# Designing a nanobody against CbpM

The target is the chaperone modulatory protein CbpM from Acidocella.

Target sequence: MMDFESLHISGLDEAELGGWIEAAWVRARGAQGAWQFEAVDVARIRLIQTLRHDLEIGEAAMPVVLSLLDQLYELRRNAAKLNAALASLPPEAREAILDKLNK

Starting nanobody, numbered sequentially along the chain: QVQLVESGGGLVQPGGSLRLSCAASGITIRYHAVGWYRQAPGKQRELVARSFADGRTKYADSVKGRFTISRDNDKSTVYLQMNSLKPEDTAVYYCNIIVLSPDPPELTHSWGQGTQVTVSS

All structures here are computed models, so every effect on binding is a prediction rather than a measurement.

## 1. What does R50→H do in the binder's CDR2?

Predicted affinity falls relative to the starting design, which remains the reference. Binder R50 donates a hydrogen bond to the backbone of target D54. The histidine mutant has no reliable docked position, so its contacts cannot be read, but the shorter side chain may not reach that backbone.

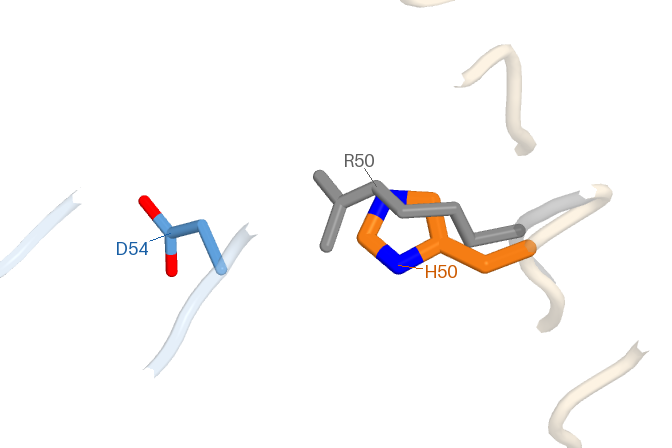
R50→H near target D54, with the old side chain in gray, the new one in orange and target residues in blue. In every panel, a dashed line is a polar contact in that particular model; the discussion ignores those that don't recur across predictions.

## 2. How does S101→A fare in CDR3?

Predicted affinity holds about steady, and the reference stays. Binder S101 only grazes target R76, while alanine hydrogen-bonds to it through the backbone. The serine hydroxyl seems dispensable, and the new bond brings no evident gain.

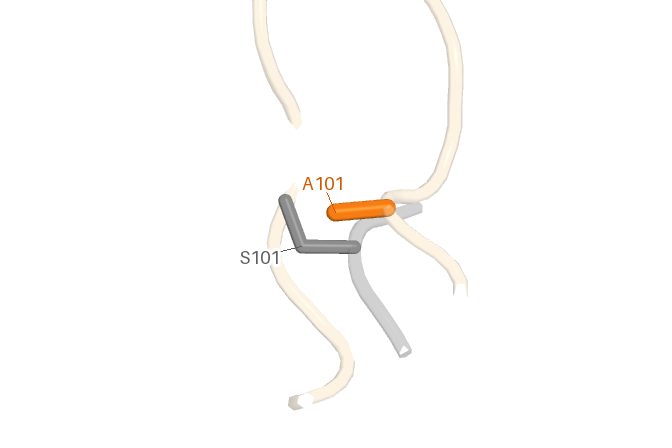
S101→A, with no target residue near enough to be drawn.

## 3. What follows from P102→L in CDR3?

Predicted affinity rises, and this mutant becomes the reference. Proline hardly meets target R76, whereas leucine rests against it, and the neighboring binder D103 gains a salt bridge to the same arginine. The longer side chain, a backbone freed from proline's ring, or both may help the loop settle there.

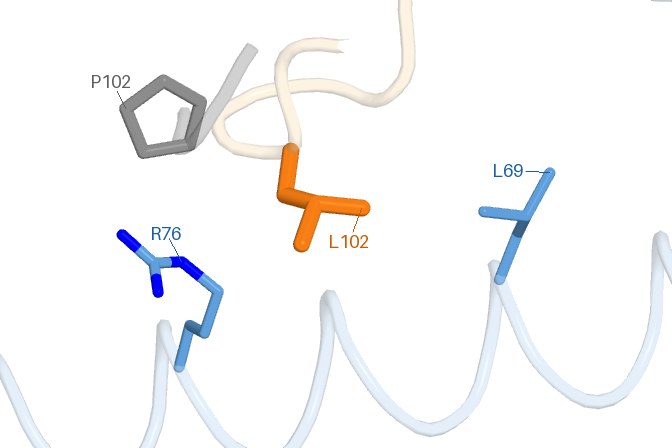
P102→L with target L69 and R76.

## 4. What happens with P105→W in CDR3?

Predicted affinity falls, so proline stays. It lies against target Y73, and tryptophan extends that contact to L72 and R76. However, binder L100 leaves target L69, binder P104 leaves Y73, and the D103 salt bridge breaks. The bulky ring appears to gain its surface by displacing its neighbors.

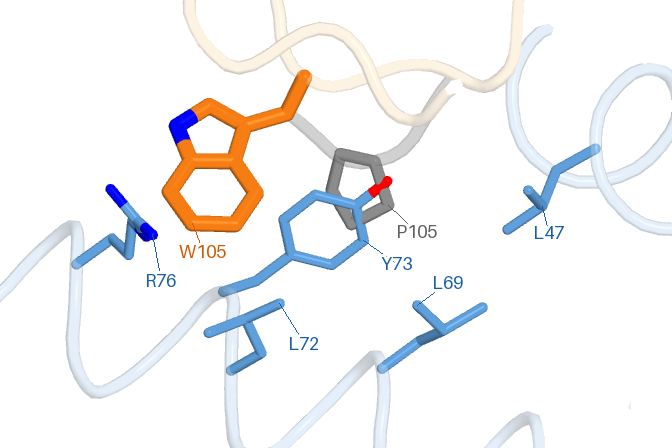
P105→W among target L47, L69, L72, Y73 and R76.

## 5. What is the effect of F52→D in CDR2?

The replacement lowers predicted affinity and is dropped. Phenylalanine covers target L55 and E56, while aspartate makes no lasting contact. Binder R56 also loses its salt bridge to E56, and binder I98 and L107 part from target D54 and L55, respectively. A small acid probably suits neither the nonpolar leucine nor the negative charges around it.

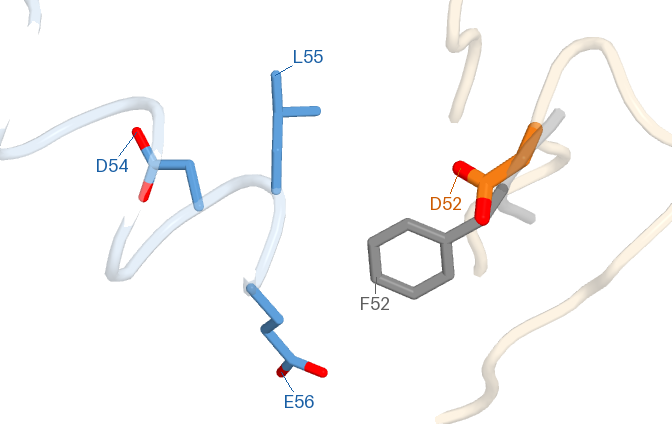
F52→D beside target D54, L55 and E56.

## 6. How does L100→Y compare in CDR3?

Predicted affinity falls, and leucine is kept. Both side chains lean on target L69, but with tyrosine, binder P104 no longer rests on target Y73. The larger ring may disturb the loop without adding a useful contact.

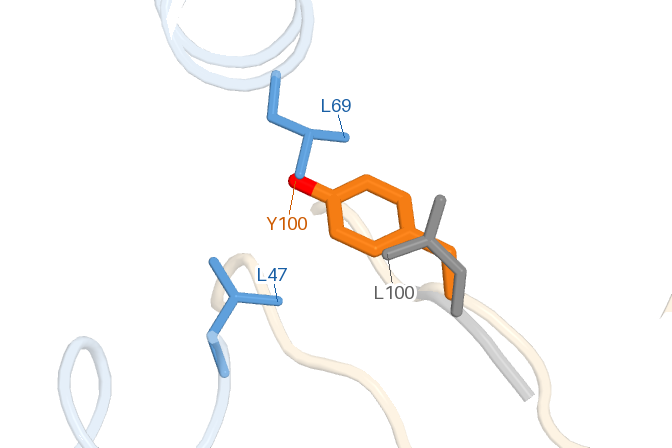
L100→Y with target L47 and L69.

## 7. What comes of L107→I in CDR3?

Predicted affinity goes down, leaving the reference as it is. Both isomers sit on the largely nonpolar patch of target L47, T50, L51 and L55, yet the salt bridge from binder D103 to target R76 disappears. Isoleucine branches closer to the backbone, which might shift the loop.

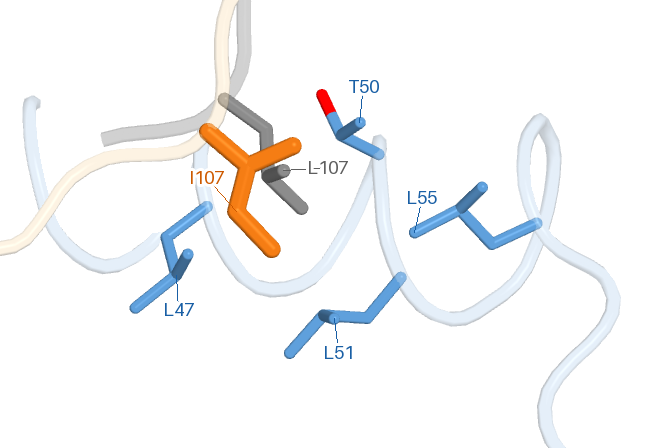
L107→I against target L47, T50, L51 and L55.

## 8. What does L102→Q change?

Predicted affinity falls, so L102 remains. Glutamine trades leucine's packing against target R76 for a backbone hydrogen bond. The D103 salt bridge goes, as do the contacts of binder P104 with target Y73 and binder L107 with target L55. These wider losses may matter more than polarity itself.

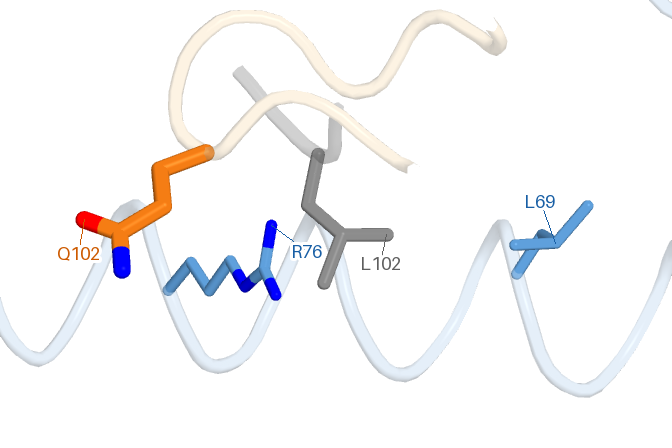
L102→Q near target L69 and R76.

## 9. How does R50→D turn out?

This mutant has lower predicted affinity and is set aside. Arginine's hydrogen bond to the target D54 backbone vanishes, aspartate finds no steady partner, and binder I98 loses touch with D54. Aspartate is short, cannot donate that bond, and is probably repelled by this acidic region.

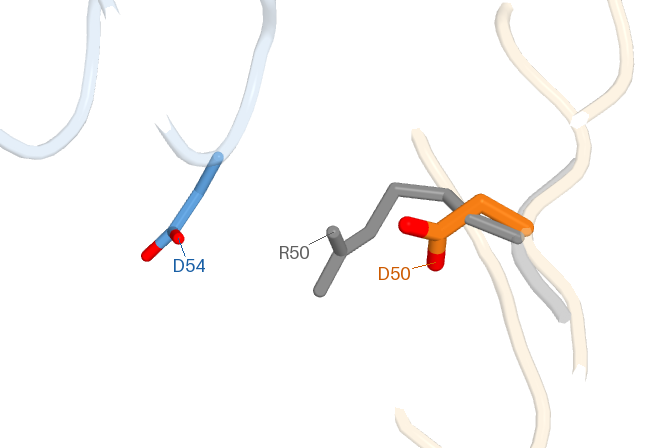
R50→D near target D54.

## 10. What do K58→F + I98→E + D103→V do together?

Predicted affinity falls sharply, and none is kept. In the reference, K58 of CDR2 forms a salt bridge with target E56. In CDR3, I98 lies against target D54 and L55, and D103 pairs with target R76. The mutant cannot be placed with confidence. Removing charge partners while putting an acid near D54 is a plausible cause, but the blame cannot be divided.

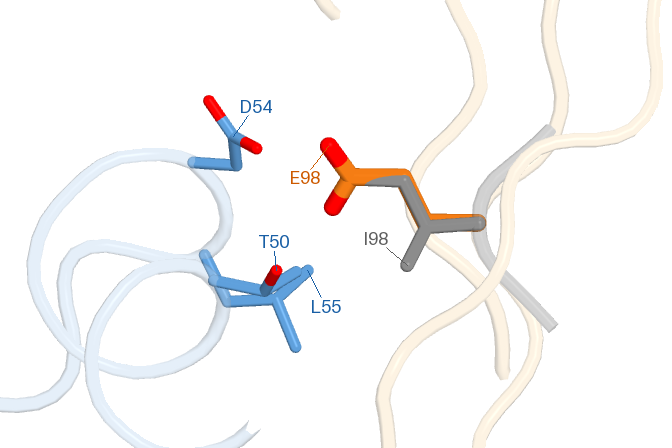
I98→E with target T50, D54 and L55, the mutant laid onto the earlier design's pose.

## 11. What is the result of L107→Y?

Predicted affinity falls, and the reference keeps leucine. Tyrosine still meets target L47 and T50 but gives up L51 and L55. In this version of the loop, the flat, rigid ring seems to cover the patch less well.

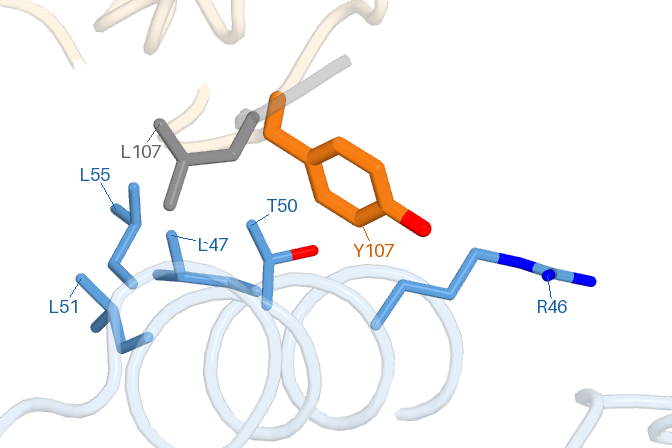
L107→Y with target R46, L47, T50, L51 and L55.

## 12. Where does P104→V in CDR3 lead?

Predicted affinity rises, making this the new reference. Proline packs against target Y73, whereas valine hydrogen-bonds to it through the backbone. Binder S101 and L102 also gain backbone bonds, to Y73 and R76 respectively. Meanwhile, L102's packing on R76, the D103 salt bridge and L107's contact with target L55 are lost. Valine has the backbone NH that proline lacks, and the rearranged bonding apparently outweighs those losses.

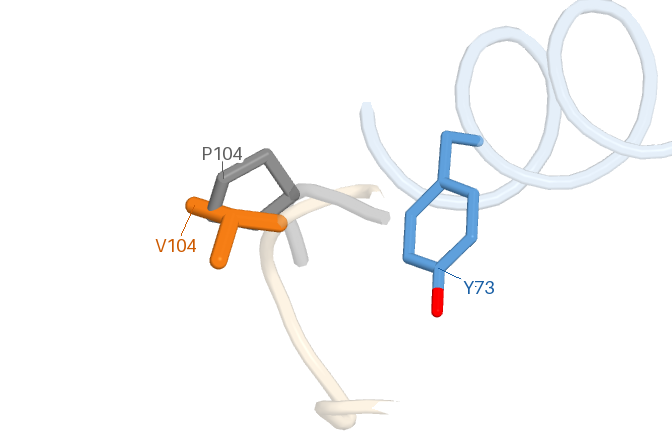
P104→V beside target Y73.

## 13. How do S101→A + L102→E + L107→Y fare together?

Predicted affinity rises, and the reference takes on all three. Binder position 101 keeps its backbone bond to target Y73 but loses the one to R76. E102 keeps leucine's backbone bond to R76, with no salt bridge despite the complementary charge. Y107 adds target L55 to the existing contacts with L47, T50 and L51. Elsewhere, binder L100 slips off target L69, and binder H109 loses its hydrogen bond to target D54.

No single replacement can take the credit. Still, tyrosine covers more of the patch than in mutant 11, suggesting that its fit depends on the surrounding loop.

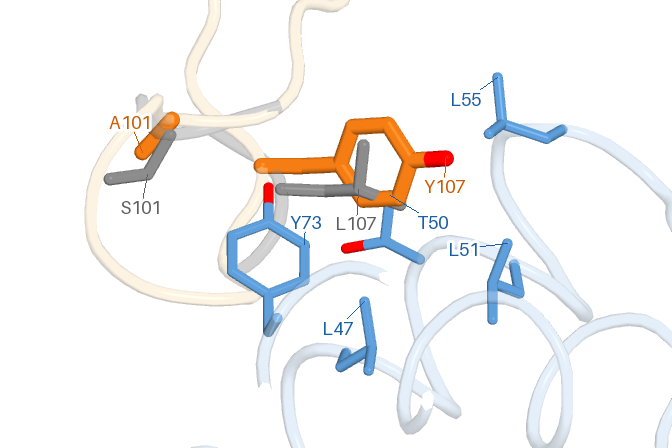
L107→Y and S101→A with target L47, T50, L51, L55 and Y73.

## 14. What happens with R50→K + E102→I + Y107→L?

Predicted affinity falls, so the reference stands. Lysine preserves the bond to the target D54 backbone, and isoleucine preserves the backbone bond to target R76, but L107 misses target L55. Binder L100 gains packing on target L69 and Y73, and A101 gains a backbone bond to R76. With so much kept or gained, the contacts do not clearly explain the decline.

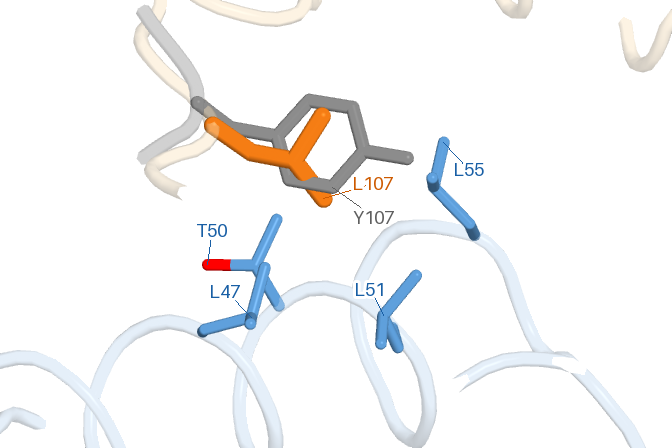
Y107→L against target L47, T50, L51 and L55.

## 15. What follows from R50→Q + L100→Y + P105→L?

Predicted affinity drops steeply, and all three are discarded. In the reference, binder R50 bonds to the target D54 backbone, L100 brushes target L47, L69 and Y73, and P105 rests on Y73. The mutant yields no dependable binding geometry. Each position has already been sensitive to replacement, so the penalties may accumulate.

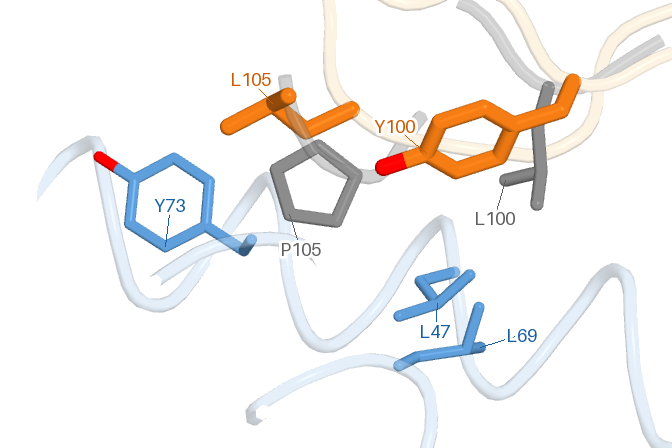
P105→L and L100→Y with target L47, L69 and Y73.

## 16. What is the effect of L100→E + Y107→S + H109→Y in CDR3?

Predicted affinity falls by a wide margin, and the reference is unchanged. There, binder L100 and H109 touch the target only lightly, while Y107 covers target L47, T50, L51 and L55. The mutant's placement is too uncertain to assign contacts. Serine probably leaves that patch uncovered, and glutamate brings charge near target leucines, though neither effect is isolated.

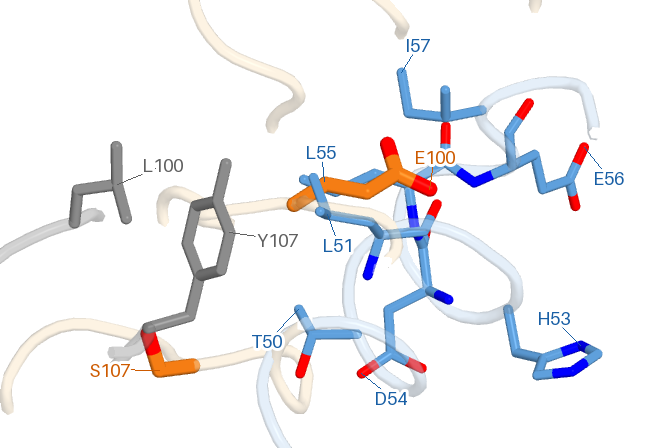
L100→E and Y107→S with target T50, L51, D54, L55 and E56, the mutant laid onto the earlier design's pose.

## 17. What comes of D103→E + Y107→L + T108→I in CDR3?

Predicted affinity stays about level, and the reference is retained. Either acid at binder position 103 only skims target Y73, and neither residue at 108 makes steady contact. L107 loses target L55, but binder L100 regains target L69, A101 its backbone bond to target R76, and H109 its bond to target D54. These changes may offset one another, and tyrosine at 107 does not appear essential.

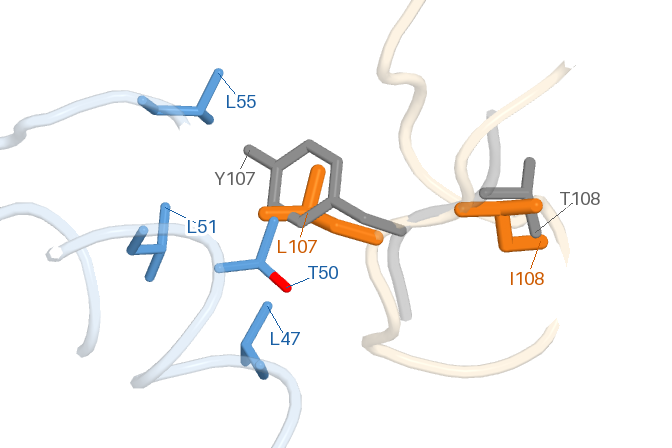
Y107→L and T108→I with target L47, T50, L51 and L55.

## The resulting design

Mutant 13 is the best overall, carrying S101→A + P102→E + P104→V + L107→Y. Its predicted affinity is far above that of the start, and its interface is modeled with confidence.

Final sequence: QVQLVESGGGLVQPGGSLRLSCAASGITIRYHAVGWYRQAPGKQRELVARSFADGRTKYADSVKGRFTISRDNDKSTVYLQMNSLKPEDTAVYYCNIIVLAEDVPEYTHSWGQGTQVTVSS

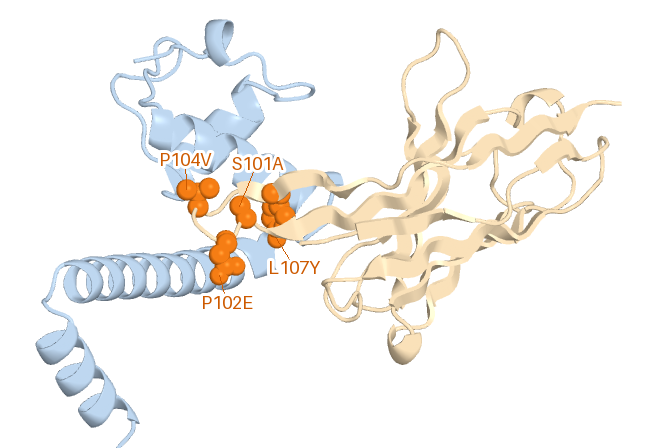
The whole final complex, with the target in pale blue, the binder in pale orange and the side chains that differ from the start as orange spheres.

## What this target wants from a binder

Around target D54, L55 and E56, the predictions favor positive side chains alongside nonpolar ones. Binder R50 bonds to the D54 backbone, R56 and K58 pair with E56, and F52 and I98 cover L55. Avoid acids at 50 and 52, and histidine at 50.

On target L47, T50, L51 and L55, the models favor a sizable hydrophobic side chain at binder position 107. Leucine or tyrosine can serve, depending on the rest of CDR3, while isoleucine does worse than leucine. Nearby, binder E106 rests against target A43, though it is never varied.

Along target Y73 and R76, the predictions favor backbone hydrogen bonds from binder positions 101, 102 and 104, and the D103 salt bridge is dispensable. Replacing proline with leucine at 102 or valine at 104 raises predicted affinity, but no simple side-chain rule emerges at 102. Keep P105 against Y73, and avoid tryptophan there or tyrosine at 100, since both rings appear to cost neighboring contacts.